# Nanobody mutations against a glutaredoxin family protein

The target is a glutaredoxin family protein from an unclassified member of the Caldilineaceae.

Target sequence: MSGNMQVVLFTKTNCQLCDAIKYELLDLQAEYAFEIHEEFVETDSNAQEDEQPGVPRVHFERDGRVILCLDYPVKQVELRRAVRAEMKDRSGRQP

Starting nanobody, numbered sequentially like the target: EVQLVESGGGVVQPGGSLRLSCVASRINVRNHLMAWYRQTPGNQRDWLATIYSSGSIDYADSVKGRFTVSRDNAKNTVYLQMNSLRPEDTALYYCRDKLYQYWGQGTLVTVSS

Predicted complex (target, then binder):
């Protein structure tokens, strides 16, 4: 599995924006080969709410290296552009 | 505040084994993306392994087969079991919570005869 892009979605339950990003990633996965890992930020931790990073947040990784971060709040247009840019398999023609 | 404390480093001969621990506070390691890195003086930190909340684990090629990551949710601890150690494994070892982007202070591993 080395060299494949890993897309890490930091998410939480009961989050409509997070769900929208997840479904966008699933749609993009029909066009491009990458893996999705959902990492839920809801914990039993005592961390203060304002100290927690916002979700949704998306990291693009190859071999454990983060090659791009889309910070909270990730938007669907931003996500789509980033995936297509990172997964472009031919030079020249742009959508 | 979130803290990560690495321990278990020490001096060991080539071919030896060590088990490193990363104890987390104020987060639950069960639900967090955790990773191990190491650093030698004057170099960038090298990625070693990632354990996803699903339990899936990715390893860097340089340590695959020799290092194993595991998690003990009851102790809120992530482990790095290092076997067949080589002098090249001498480094300061760090764990990281990739969501909060915190580093521990590191634990030193020295492999020498």
């Amino acid at each position: 599995m080395s060299g494949n892009m890993q897309v890490v979605l930091f998410t939480k339950t009961n989050c409509q924006l997070c769900d929208a990003i997840k479904y966008e990633l699933l749609d993009l996965q029909a066009e491009y080969a990458f893996e999705i890992h959902e990492e839920f930020v809801e914990t039993d931790s005592n961390a203060q709410e304002d100290e927690q990073p916002g979700v949704p947040r998306v990291h693009f990784e190859r071999d454990g290296r983060v090659i791009l971060c889309l910070d909270y709040p990730v938007k669907q247009v931003e996500l789509r552009r980033a995936v297509r840019a990172e997964m472009k398999d031919r030079s020249g023609r742009q959508p | 505040e979130v803290q990560l404390v690495e321990s278990g480093g020490g001096v060991v001969q080539p071919g030896g084994s060590l088990r490193l621990s990363c104890v987390a506070s104020r987060i639950n390691v069960r639900n967090h993306l955790m990773a191990w890195y190491r650093q030698t003086p004057g170099n960038q930190r090298d990625w070693l392994a990632t354990i996803y909340s699903s339990g899936s684990i990715d390893y860097a090629d340089s340590v695959k087969g020799r290092f194993t990551v595991s998690r003990d949710n009851a102790k809120n601890t992530v482990y790095l079991q290092m076997n067949s150690l080589r002098p090249e494994d001498t480094a300061l070892y760090y764990c990281r919570d990739k969501l909060y982007q915190y580093w521990g202070q590191g634990t030193l591993v020295t492999v020498s005869s």

Every structure and binding effect described here is computed, not measured in a laboratory.

## Y52→N

Problem: The reference is the starting nanobody. Y52, in CDR2, has no reliably modelled contacts. If you have time, could you check whether Y52→N gives the target a stronger partner than the reference?

Solution: No, a weaker one is predicted, so the reference stays. N52 has no dependable placement either, so contacts cannot explain the result. Asparagine is polar but lacks tyrosine's aromatic ring, and that loss may matter.

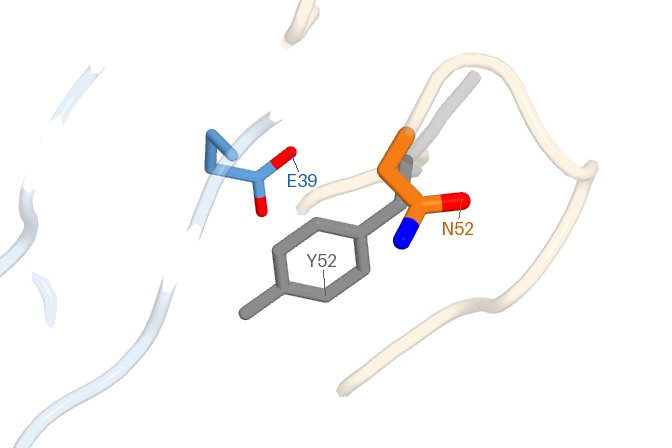
Y52→N near target residue E39, with the old side chain gray, the new one orange and the target blue; the old binder is laid onto the new pose. Here and below, any dashes link polar atoms that lie close in one sampled model; a bond that most other predictions lack is treated as absent in the text.

## S53→R + L99→F

Problem: S53 is in CDR2 and L99 in CDR3, and the model settles neither against the target. Is S53→R + L99→F something I'd regret ordering, binding-wise?

Solution: Probably; binding is predicted to get worse, and the reference is kept. The new side chains are placed no more confidently. The model shows no cause, and the pair cannot be separated.

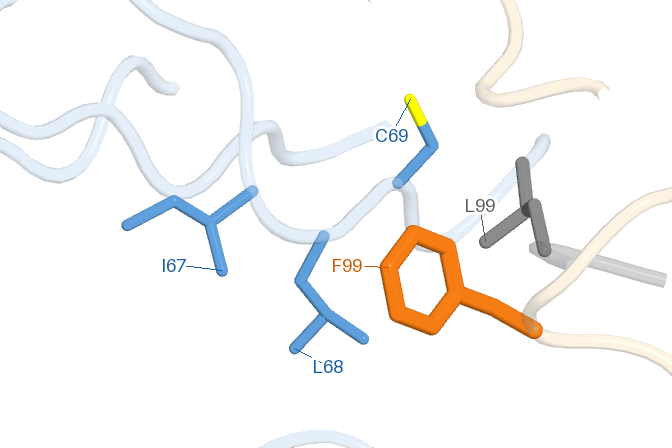
L99→F, with target residues I67, L68 and C69 and the old binder laid onto the new pose.

## N28→H + K98→L

Problem: N28 lies in CDR1 and K98 in CDR3, again without trustworthy contacts. Give a verdict on N28→H + K98→L: tighter, looser, or same binding?

Solution: Looser, by prediction; the reference is unchanged. H28 and L98 have no firm placement. One possible reason is that leucine gives up lysine's positive charge, which could suit a target with many acidic residues. The histidine may contribute too.

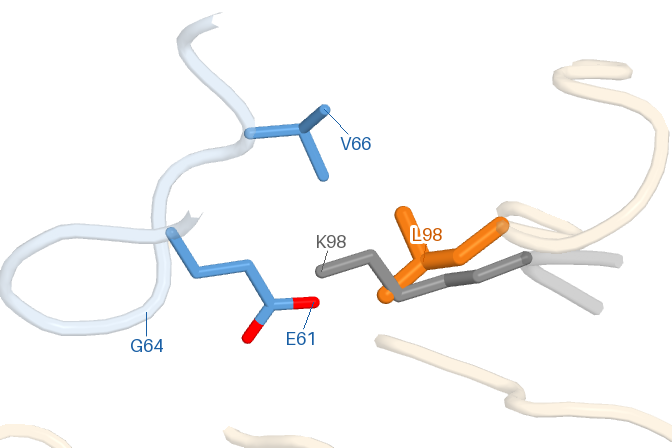
K98→L, with target residues E61, G64 and V66.

## Y52→S + S53→K

Problem: These neighbours in CDR2 still lack a reliable pose. Would Y52→S + S53→K make a stronger partner for the target than the reference?

Solution: No, the candidate is predicted to be weaker and is set aside. Neither new residue gains a trustworthy contact. Serine, like asparagine, removes the ring at 52, which may hurt, but the lysine arrives at the same time.

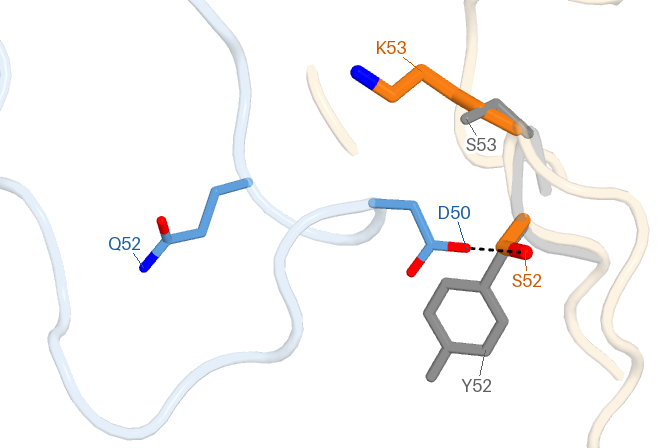
Y52→S and S53→K, with target residues D50 and Q52 and the old binder laid onto the new pose.

## N31→F

Problem: N31 is a small polar residue in CDR1 whose partners the model cannot fix. Would I regret ordering N31→F for its binding?

Solution: Probably; predicted binding gets worse, so N31 stays in the reference. F31 has no confident contacts. Exchanging a polar side chain for a large hydrophobic one may suit this position poorly, though the model does not show why.

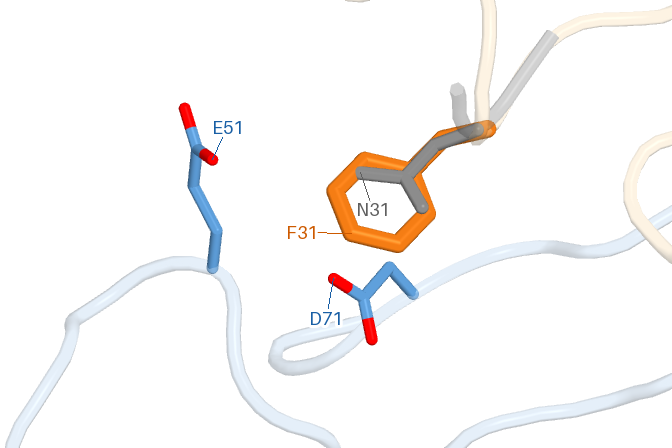
N31→F, with target residues E51 and D71 and the old binder laid onto the new pose.

## L33→D + D58→N

Problem: L33 is in CDR1 and D58 in CDR2, both uncertainly placed. What is the verdict on L33→D + D58→N: tighter, looser, or same?

Solution: Looser, according to the prediction, and the reference stands. One mutation adds a negative charge while the other removes one. With no dependable contacts for either, the loss cannot be assigned.

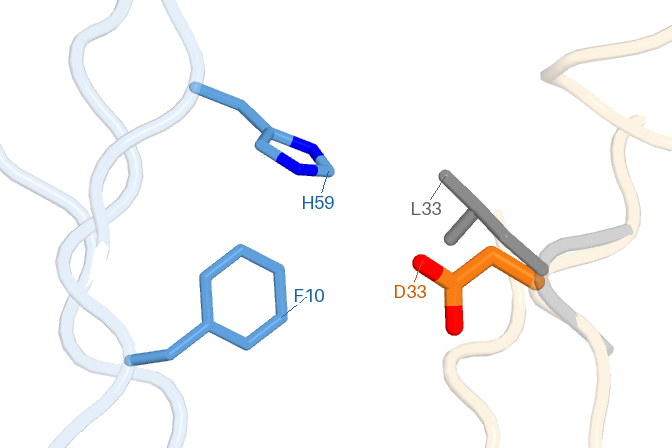
L33→D, with target residues F10 and H59 and the old binder laid onto the new pose.

## Y52→K

Problem: Y52 is still the reference residue in CDR2, its contacts unresolved. Could Y52→K, on its own, give the target a stronger partner?

Solution: No, a weaker one is predicted, and Y52 is retained. K52 is not confidently placed. Lysine brings length and positive charge but no aromatic ring, so the ring may be what this position needs.

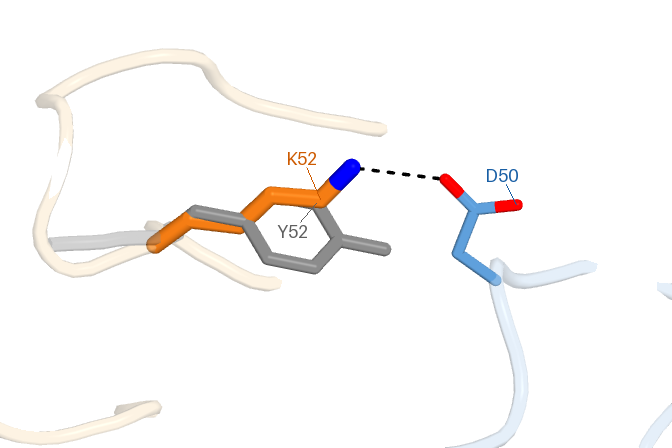
Y52→K, with target residue D50 and the old binder laid onto the new pose.

## D58→E + L99→Y

Problem: D58 in CDR2 and L99 in CDR3 have no settled contacts in the reference. Is D58→E + L99→Y a candidate I'd regret ordering?

Solution: No, binding is predicted to improve, and this candidate becomes the reference. The pose is now confident. Y99 rests against F10, V41 and P53, while E58 lies over Q6 with its negative charge near that of D63. The aromatic contacts of Y99 plausibly help, but the mutations were not tested apart.

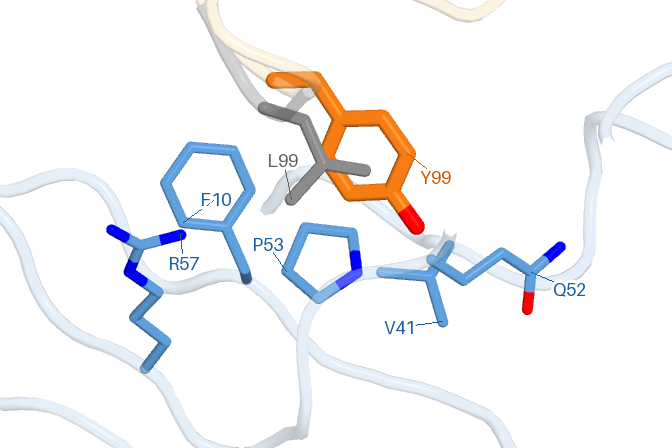
L99→Y, with target residues F10, V41, Q52, P53 and R57.

## R26→F + Y102→K

Problem: R26, in CDR1, shares a backbone-to-backbone hydrogen bond with target A47. Y102, in CDR3, has no lasting target contact. Tighter, looser, or same with R26→F + Y102→K?

Solution: About the same, by prediction, so the reference is not replaced. F26 lies against N46 in place of the bond to A47, and K102 stays without a steady partner. The new contact may roughly offset the lost one.

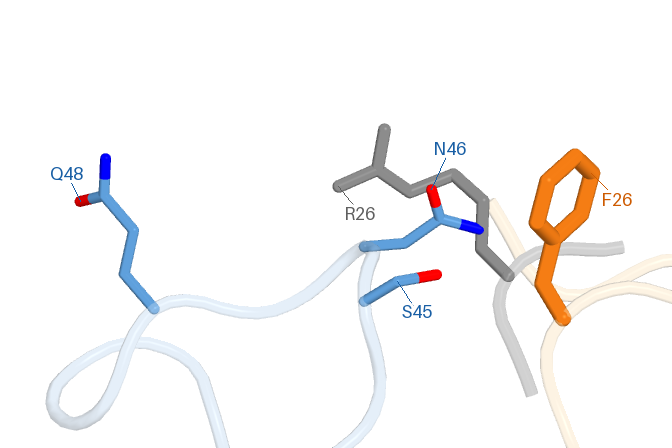
R26→F, with target residues S45, N46 and Q48.

## L33→D + Y99→L

Problem: In the reference, L33 of CDR1 nestles against V8, F10 and E39, and Y99 of CDR3 covers F10, V41 and P53. Does L33→D + Y99→L yield a stronger partner?

Solution: No, a far weaker one is predicted, and the reference remains. The confident pose disappears, taking both sets of contacts with it. An acid at 33 would probably sit badly beside hydrophobic V8 and F10 and acidic E39, but losing Y99 may matter as much.

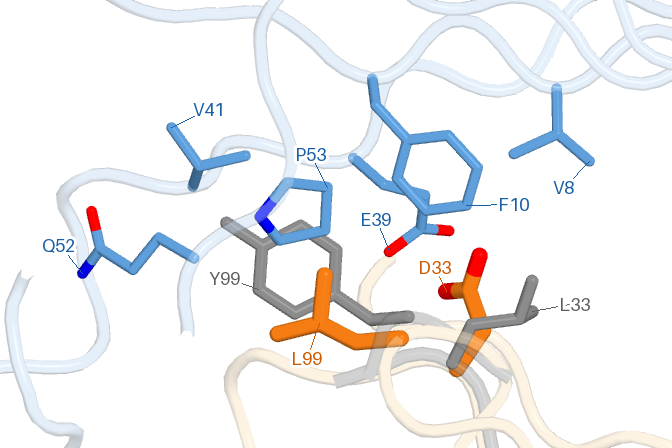
L33→D and Y99→L, with target residues V8, F10, E39, V41, Q52 and P53 and the variant laid onto the earlier pose.

## R26→L + E58→Q

Problem: R26 still bonds through its backbone to A47's backbone, and E58 in CDR2 covers Q6 close to acidic D63. Would R26→L + E58→Q be a regrettable order?

Solution: Not really; predicted binding is about unchanged, and the reference stays. Q58 still covers Q6 without the like charge near D63, but L26 has no steady contact. Elsewhere, Y52 gains contact with E39 while H32 loses its hydrogen bond to D44. These gains and losses may balance.

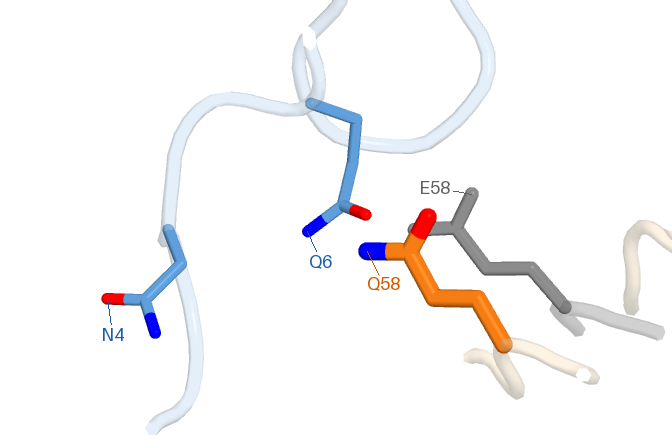
E58→Q, with target residues N4 and Q6.

## L33→A

Problem: L33 fills space against V8, F10 and E39. Give a verdict on trimming it with L33→A: tighter, looser, or same?

Solution: Tighter, by prediction, and A33 enters the reference. The pose shifts. The backbone of A33 hydrogen-bonds to E39, Y52 reaches V8, and S53 and S54 gain hydrogen bonds to the backbones of F40 and E38. In exchange, Y99 leaves V41 and P53, and Y37 loses its bond to G64's backbone. The smaller side chain probably lets CDR2 settle better.

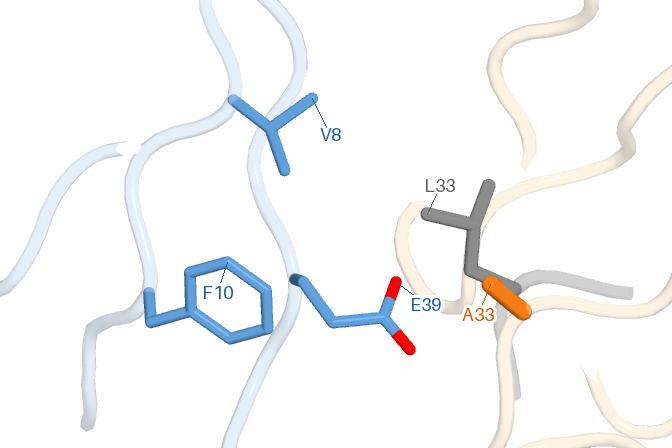
L33→A, with target residues V8, F10 and E39.

## Y52→F + S54→G

Problem: In CDR2, Y52 lies on V8 and H37. S54 hydrogen-bonds to E38's backbone through both its own backbone and its side chain, and touches E38 and F40. Is the target better served by Y52→F + S54→G?

Solution: Yes, a stronger partner is predicted, and both mutations are carried forward. F52 keeps V8 and H37, while G54 keeps only the backbone-to-backbone bond. S56 now meets H37, and K98 hydrogen-bonds to G64's backbone. Phenylalanine preserves the ring without the polar hydroxyl, which may suit V8, but glycine's share is unknown.

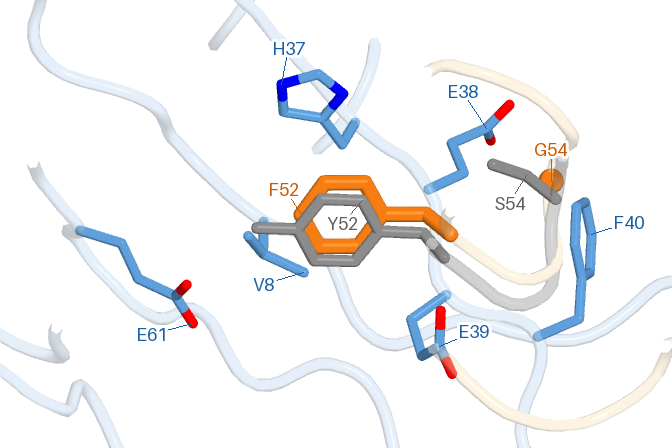
Y52→F and S54→G, with target residues V8, H37, E38, E39, F40 and E61.

## E58→N + Y100→S

Problem: E58 sits over Q6, and Y100 in CDR3 makes only slight contact with E49 and Q52. Binding-wise, is E58→N + Y100→S one to regret?

Solution: No, binding is predicted to improve, and the candidate becomes the reference. N58 still covers Q6, while S100 has no steady contact. Removing a negative charge near acidic D63 may help, though the effect of Y100→S is not isolated.

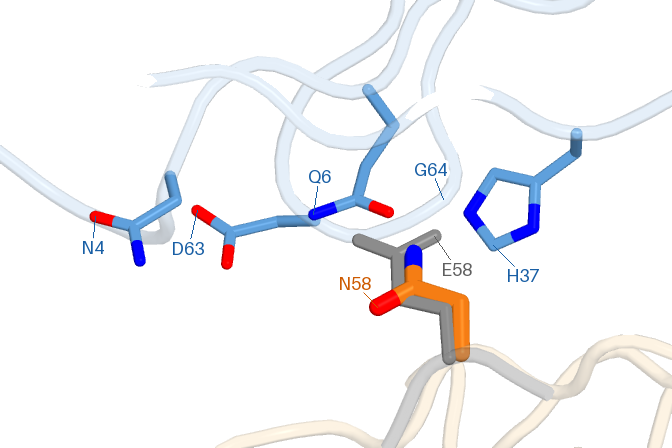
E58→N, with target residues N4, Q6, H37, D63 and G64.

## I27→L + Y102→S

Problem: I27, in CDR1, presses against A47, while Y102 in CDR3 has no steady partner. Tighter, looser, or same with I27→L + Y102→S?

Solution: Much looser, by prediction; the reference is kept. L27 loses A47 and the pose shifts. H32 loses D44, F52 loses V8, and S53 loses F40's backbone, despite new contacts from A33 to E39 and from Y99 to V41 and R57. Leucine is as hydrophobic as isoleucine but shaped differently, which may be enough to disturb the fit.

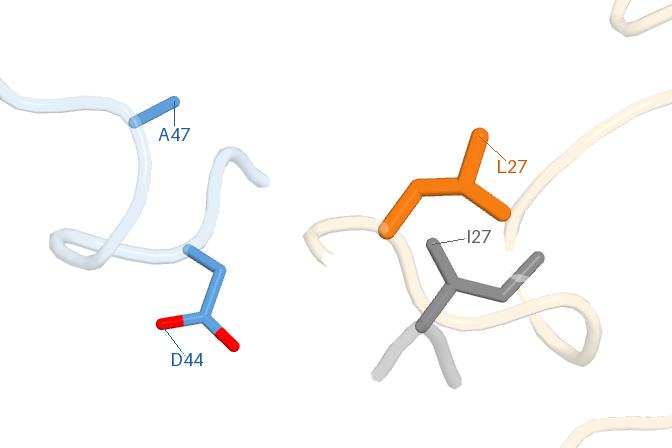
I27→L, with target residues D44 and A47.

## F52→M + S100→D

Problem: F52 covers V8 and H37 from CDR2, while S100 in CDR3 touches nothing steadily. Could F52→M + S100→D make a stronger partner than the reference?

Solution: No, a far weaker one is predicted, and the reference stands. M52 still reaches V8 and H37, and D100 finds no steady contact. N58 gains a hydrogen bond to Q6 and D61 gains contacts with S2, but G54 loses its bond to E38. Losing the aromatic ring may contribute; the contacts do not fully explain so large a drop.

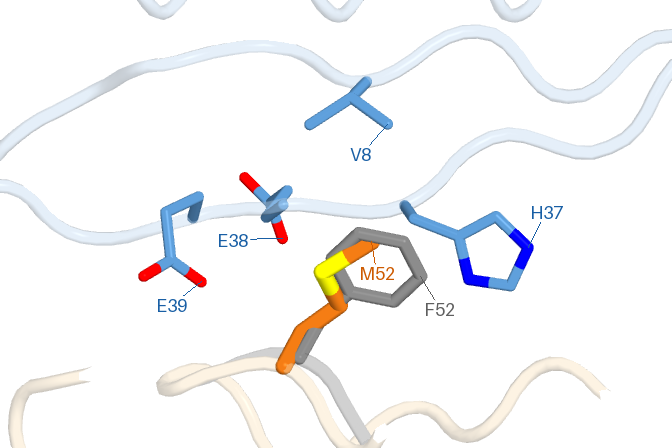
F52→M, with target residues V8, H37, E38 and E39.

## The best design

The overall best is the candidate from E58→N + Y100→S, which also carries L99→Y, L33→A, Y52→F and S54→G. It is predicted to bind far better than the starting nanobody, with a confident pose.

Final nanobody: EVQLVESGGGVVQPGGSLRLSCVASRINVRNHAMAWYRQTPGNQRDWLATIFSGGSINYADSVKGRFTVSRDNAKNTVYLQMNSLRPEDTALYYCRDKYSQYWGQGTLVTVSS

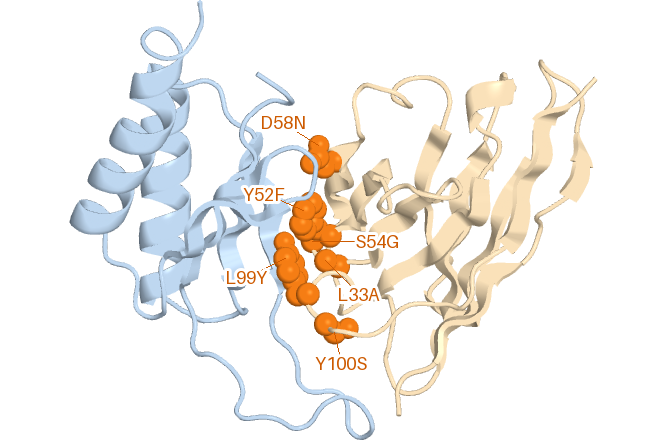
The whole final complex, with the target pale blue, the binder pale orange and the side chains that differ from the start shown as orange spheres.

## What this target wants from a binder

The predictions favor a binder that covers the target's hydrophobic and aromatic patches while offering polar or positive groups to its many acids.

In CDR2, position 52 favors an aromatic side chain over V8 and H37: asparagine and lysine each do worse alone, and serine and methionine do worse in pairs. S53 is worth keeping for its hydrogen bonds to E39 and F40's backbone; arginine and lysine there were tried only alongside other mutations. Position 58 seems to suit a neutral amide over Q6, away from extra negative charge near D63, though it was never tested alone.

In CDR3, tyrosine at 99 is favored for its contacts with F10, H59 and E61, again only from paired mutations. K98 is best left positive, since it forms a salt bridge with E61.

In CDR1, position 33 favors small alanine, and aspartate is best avoided. N31 should stay polar, where it hydrogen-bonds to E42; N28 and H32 both bond to D44. I27 is best left against A47, though its replacement was tested only with Y102→S. Position 26 looks more tolerant, since its backbone makes the bond to A47.